# Designing a minibinder against a Streptomyces COQ10 START domain protein

The target is the coenzyme Q-binding protein COQ10 START domain-containing protein from Streptomyces hundungensis.

Target sequence: MARRLSSVELDFAESAPVRLTFTTRLAAAPGPVYRALAEEVADTPLWFPSVAAARPLDGGAGREVSLRGGVFFRETIMARDPGARYAYRIDETNAPCVKALLEDWRLRPASSGTAVRWTMAGEGPALFRLAMRAAGPGIGHSFKGAMRKLDRHLAGTRTP

Starting binder: DDDALKLFFFALFGLDFDDELARALAAALDEDGIEFDVELVDPDSPTYRFSARDLDDPDDVTYVYLYTDGGALYVYDEDDRFEFDRD

Every structure and binding outcome here comes from computation, and none has been measured.

## T62Y

Our first mutant, T62Y, is predicted to be tolerated. On the binder's third strand, tyrosine keeps threonine's contact with target Pro125 and trades Leu127 for Cys97. The ring fits without evident benefit, so the starting design remains the incumbent, our best so far.

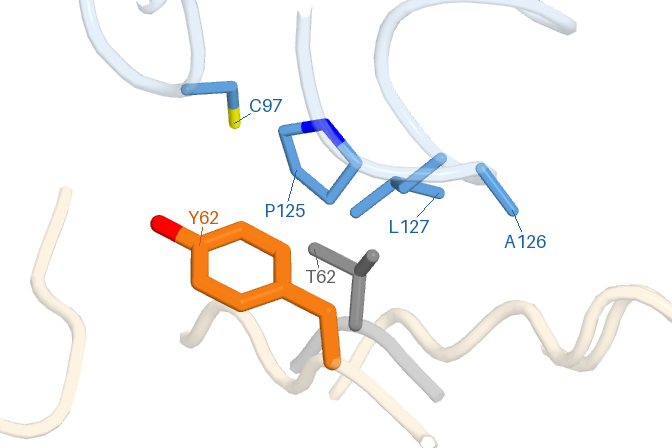
T62Y beside target Cys97, Pro125, Ala126 and Leu127, with the old side chain gray, the new one orange and target residues blue. In every panel, a dashed line is a polar contact in that particular model; a bond that most other predictions lack is treated as absent in the text.

## L15Q + R81E

With L15Q + R81E, predicted affinity is essentially unchanged. In a binder loop, Gln15 rests against target Ala135 and Gly138 as leucine does, and adds a hydrogen bond to the Ala135 backbone. Glu81 loses arginine's faint contact with target Met1. We keep neither.

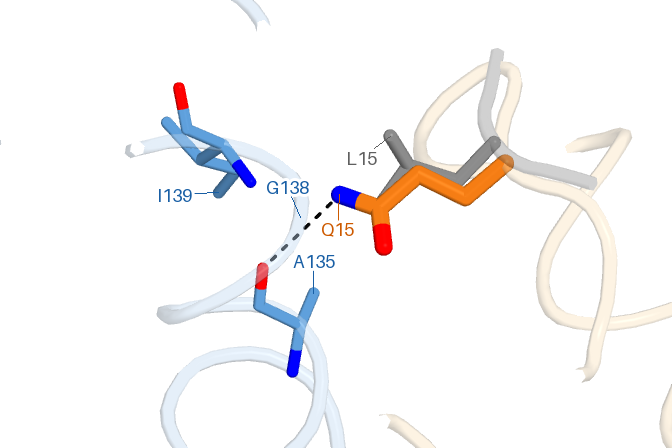
L15Q with target Ala135, Gly138 and Ile139.

## A52L + R53F

A52L + R53F is predicted to be severely damaging, and yields no reliable complex. In the incumbent's second strand, Ala52 sits against target Ala126 and Leu127, while Arg53 only grazes Ala126. Leucine may overfill alanine's space, though the phenylalanine could also be responsible.

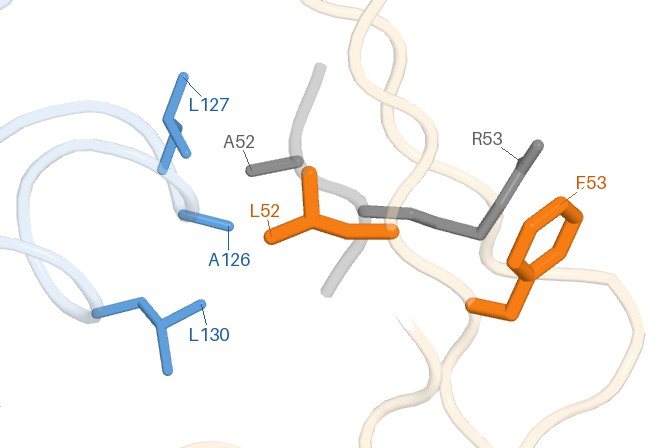
A52L + R53F with target Ala126, Leu127 and Leu130.

## A11G + A52I

A11G + A52I scores far below the incumbent, again without a trustworthy pose. Binder Ala11 only brushes target Gly69 and Val71, but glycine could loosen its helix. And once more we have extra bulk where Ala52 meets target Ala126 and Leu127.

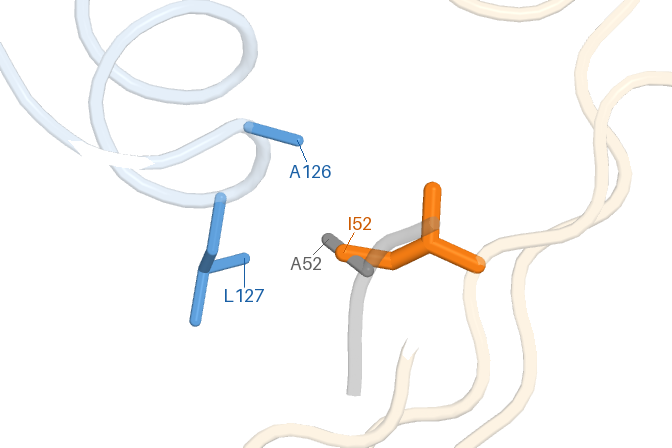
A52I with target Ala126 and Leu127.

## D54M + F84L

Predicted binding is much weaker for D54M + F84L, which cannot be placed confidently on the target. Methionine cannot reproduce binder Asp54's salt bridge to target Arg129. Leucine removes the fifth-strand ring lying against target Gly70, Val71 and Asn94. Either loss could matter.

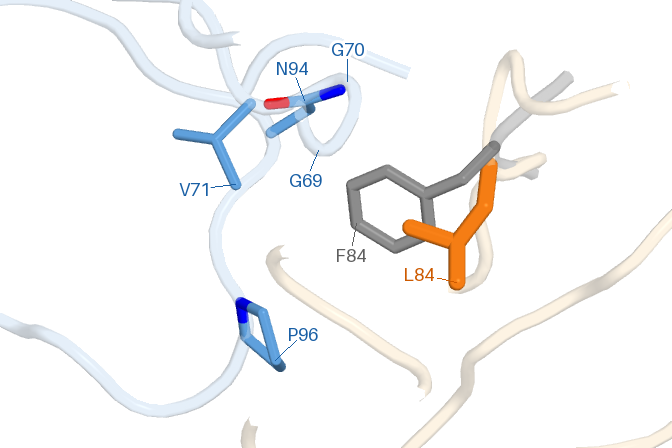
F84L, laid onto the earlier design's pose, with target Gly69, Gly70, Val71, Asn94 and Pro96.

## E31K + D60L

Predicted affinity decreases with E31K + D60L. Binder position 31, in the second helix, has no lasting target contact before or after. In a binder loop, Leu60 gives up aspartate's salt bridge to target Arg129 and finds no substitute. That is the likelier cause, although the charge reversal may contribute.

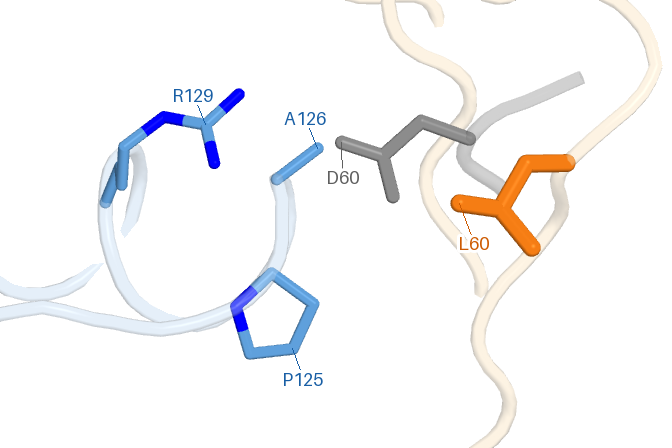
D60L with target Pro125, Ala126 and Arg129.

## F9M + E31T

F9M + E31T scores level with the incumbent. In the binder's first helix, Met9 holds target Ala131 but lets go of Ala134, while Thr31 skims target Leu130 and Arg133. Nearby gains and losses seem to cancel, and we leave this mutant behind.

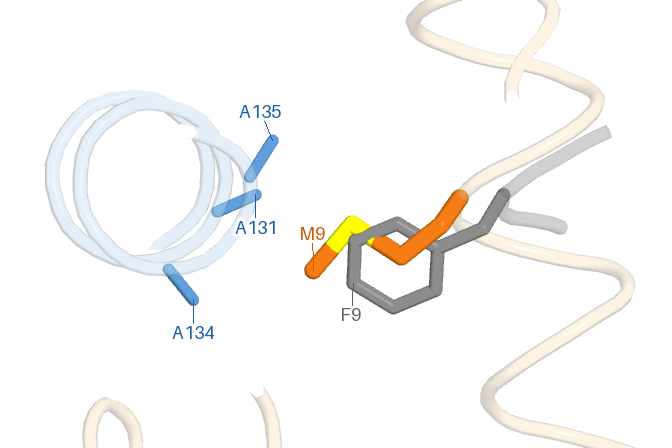
F9M with target Ala131, Ala134 and Ala135.

## F10L

F10L is predicted to be tolerated, with no gain to keep. Binder Phe10 leans on target Arg68 and Gly69, whereas leucine hardly reaches Gly69. This first-helix ring appears dispensable.

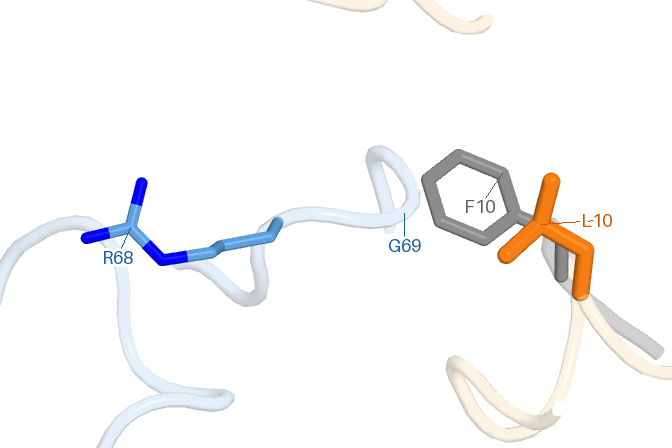
F10L with target Arg68 and Gly69.

## E31R + F84P

E31R + F84P is predicted to be damaging. Binder Arg31 brings positive charge close to target Arg133. Pro84 abandons phenylalanine's contacts, and binder Phe82 comes away from target Asn94, Ala95 and Pro96. Proline, lacking a backbone NH, may disrupt the strand, but we cannot separate that from repulsion.

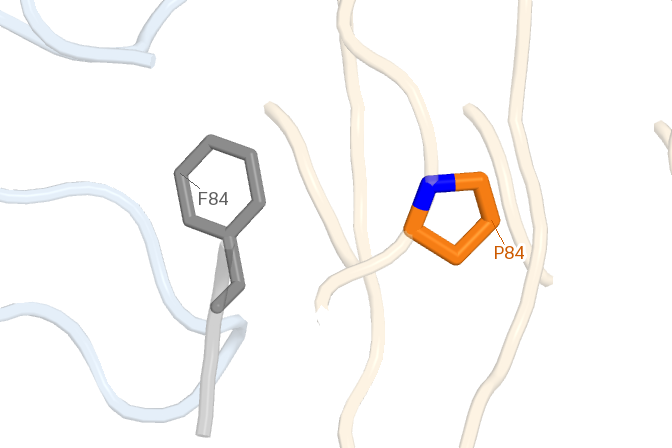
F84P, with the old binder laid onto the new pose and no target residue near enough to draw.

## D80S + R81M

Predicted affinity increases with D80S + R81M. On the binder's fifth strand, Asp80 scarcely meets target Arg3, but serine hydrogen-bonds to it. Met81, like the arginine, only grazes target Met1, and binder Phe13 gains target Ile139. The hydrogen bond is a plausible explanation, though neither replacement is tested alone. This mutant becomes the incumbent.

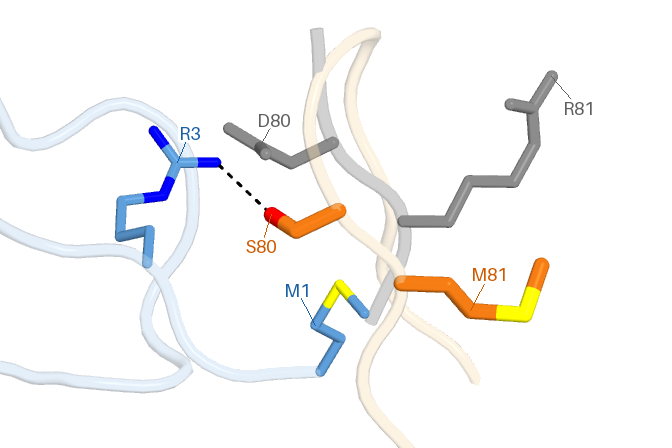
D80S + R81M with target Met1 and Arg3.

## R53L + D54I

R53L + D54I scores below the new incumbent. Binder position 53 stays in marginal contact with target Ala126. Ile54 settles against that alanine but forfeits the salt bridge to target Arg129. Binder Asp60 pairs with the arginine here, apparently without making up the loss.

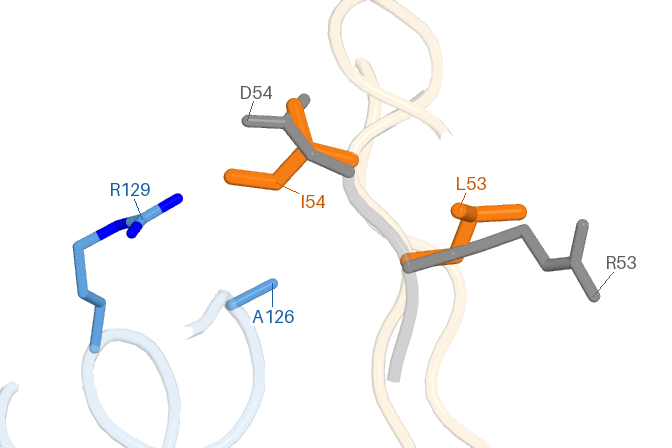
R53L + D54I with target Ala126 and Arg129.

## E20Y + D54K

For E20Y + D54K, predicted binding is far weaker. In the binder's second helix, Glu20 lies against target Pro137 and hydrogen-bonds to His141, and tyrosine keeps neither contact. Lys54, meanwhile, puts a like charge beside target Arg129. Attraction presumably becomes repulsion.

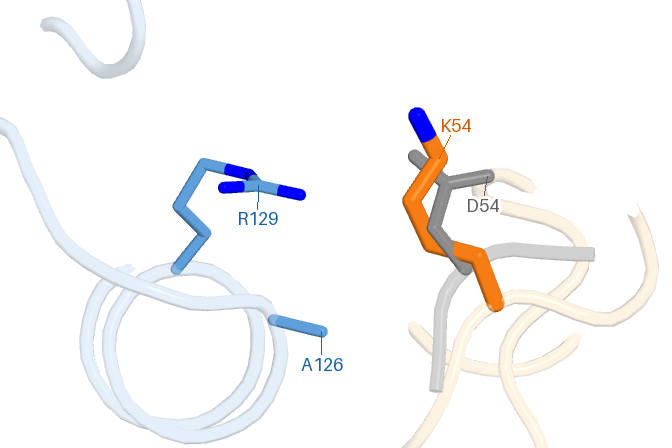
D54K with target Ala126 and Arg129.

## A52V + D77E

A52V + D77E is predicted to be highly damaging, leaving no dependable pose. On the binder's fourth strand, Asp77 forms a salt bridge with target Arg3 and a hydrogen bond to the Cys97 backbone, a geometry the longer glutamate may miss. Notice, too, that leucine, isoleucine and now valine at binder position 52 all accompany the same collapse. That suggests a tight fit, though each comes with another replacement.

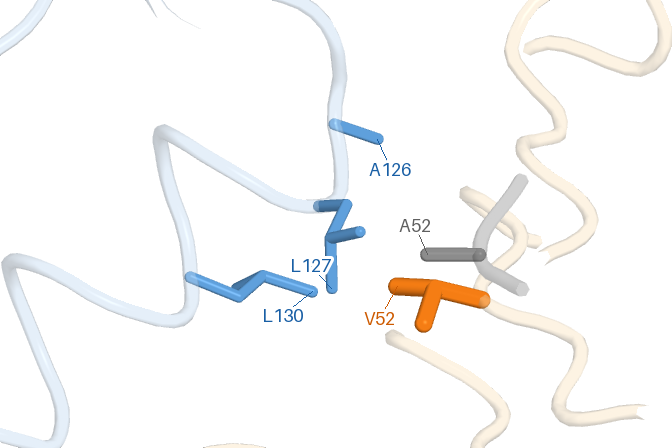
A52V with target Ala126, Leu127 and Leu130.

## L29I

L29I leaves predicted affinity about where it is. Both isomers reach from the binder's second helix to target Leu130, so branching seems to matter little here. The incumbent stays.

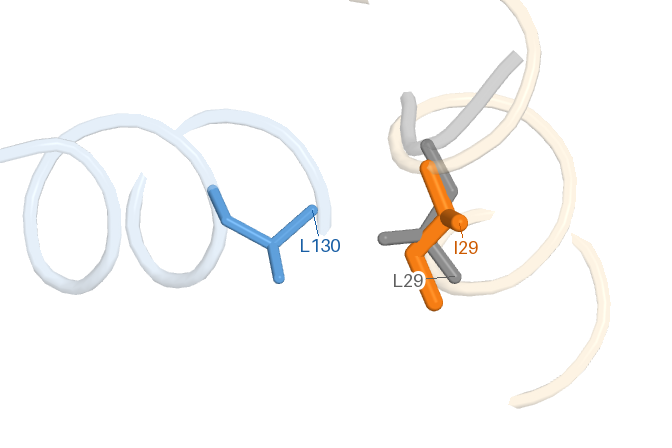
L29I with target Leu130.

## F36L

F36L is predicted to be advantageous. On the binder's first strand, leucine keeps target Leu130 but loses Leu127, as binder Phe8 also does. Elsewhere, binder Thr62 gains target Cys97, Asp79 rests against target Arg3, and Ser80 hydrogen-bonds to the target's Asn94 backbone. Perhaps the smaller side chain lets the binder seat better. This single replacement earns the credit, and we carry it forward.

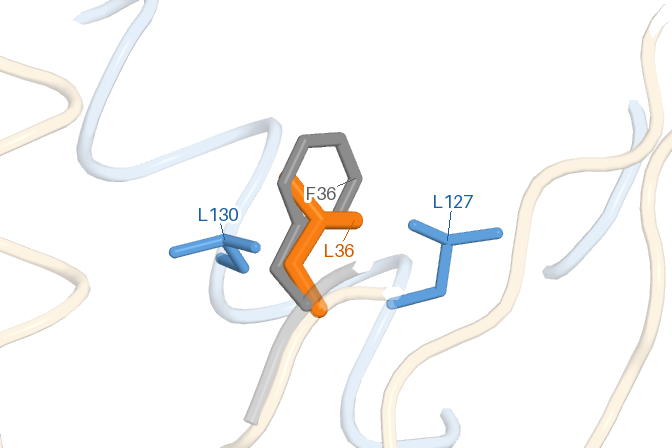
F36L with target Leu127 and Leu130.

## L15Y + E20D

Predicted affinity decreases sharply with L15Y + E20D. Binder Tyr15 leaves target Ala135 and lies along Gly138, Ile139 and Ser142. Asp20 retains the charge but loses target Pro137 and His141, suggesting that glutamate's particular reach matters. The bulky tyrosine may share the blame.

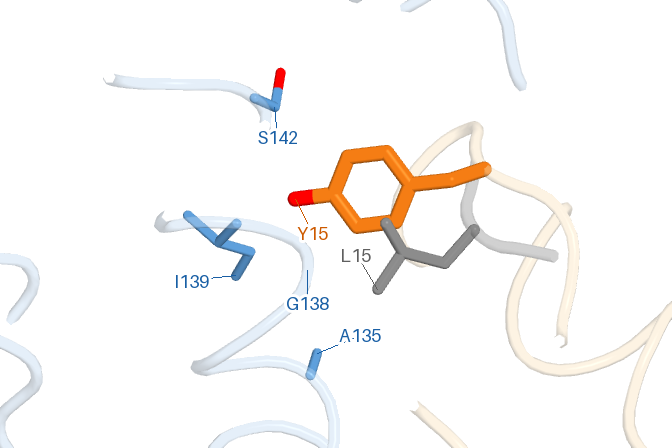
L15Y with target Ala135, Gly138, Ile139 and Ser142.

## T62S + F82L

T62S + F82L scores above the incumbent. Binder Ser62 keeps target Pro125, drops Cys97 and hydrogen-bonds to the Leu127 backbone. Leu82 still covers target Gly70 and Val71 but releases Asn94, as does the hydrogen bond from binder Ser80. Binder Asp32 and Asp60 gain packing against target Arg133 and Ala126, respectively. Serine's new bond may help, but the credit belongs to the pair, and we keep both.

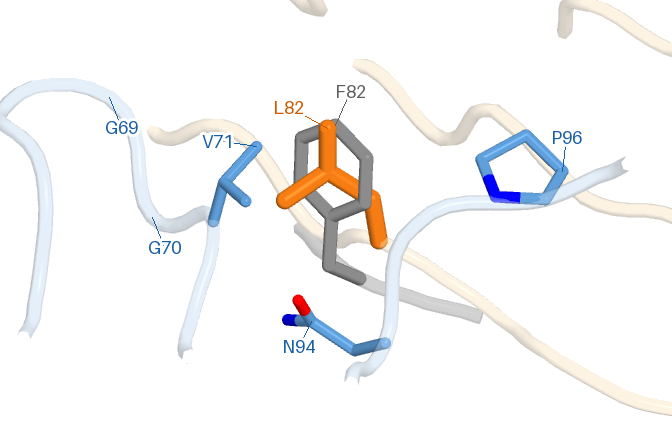
F82L with target Gly69, Gly70, Val71, Asn94 and Pro96.

## V64M + L82H

Predicted binding is much weaker with V64M + L82H. On the binder's third strand, Met64 retains target Pro96 and Leu127 but loses Cys97. His82 leaves target Gly70 and Val71, and binder Ser80 loses its bond to target Arg3. Polar histidine may suit this nonpolar patch poorly, though methionine could also shift the fit.

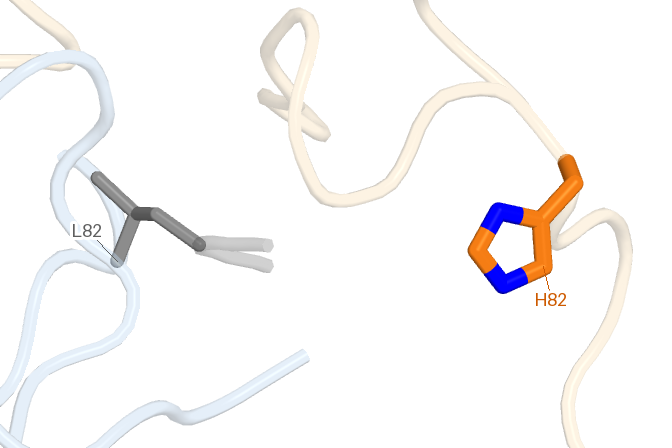
L82H, with the old binder laid onto the new pose and no target residue close enough to show.

## The overall best design

The best design carries F36L + T62S + D80S + R81M + F82L. It scores far above the start, with a confidently predicted interface.

Final binder: DDDALKLFFFALFGLDFDDELARALAAALDEDGIELDVELVDPDSPTYRFSARDLDDPDDVSYVYLYTDGGALYVYDEDSMLEFDRD

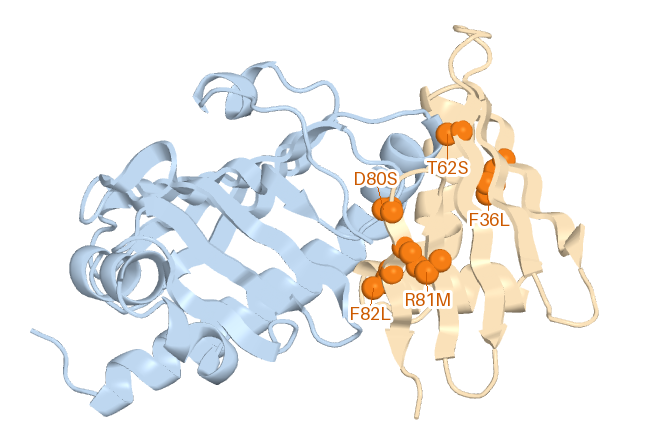
The whole final complex, with the target pale blue, the binder pale orange and side chains that differ from the start as orange spheres.

## What this target wants

The predictions favor nonpolar cover for the target surface from Ala126 to Ile139. Binder Phe8, Phe9, Phe13, Leu15, Ala24, Leu25, Leu29, Ile34, Leu36 and Ala52 supply it, while Leu12 and Val64 meet target Pro96, and Leu82 covers target Gly70 and Val71. More bulk is not generally rewarded. Leucine is preferred to phenylalanine at binder position 36, and alanine looks safest at 52.

Around that surface, they favor well-placed polar groups: binder Asp54 and Asp60 for target Arg129, Asp32 for Arg133, Glu20 for His141, and Asp77, Asp79 and Ser80 for Arg3. Binder Ser62 adds a hydrogen bond to the target backbone.

The cautions rest on paired replacements, so they are tentative. The predictions favor designs that avoid enlarging binder position 52, removing the acids facing target Arg129, changing the acids' length at binder positions 20 and 77, or putting positive charge near the target's arginines. They also favor keeping histidine out of binder position 82 and keeping phenylalanine at 84.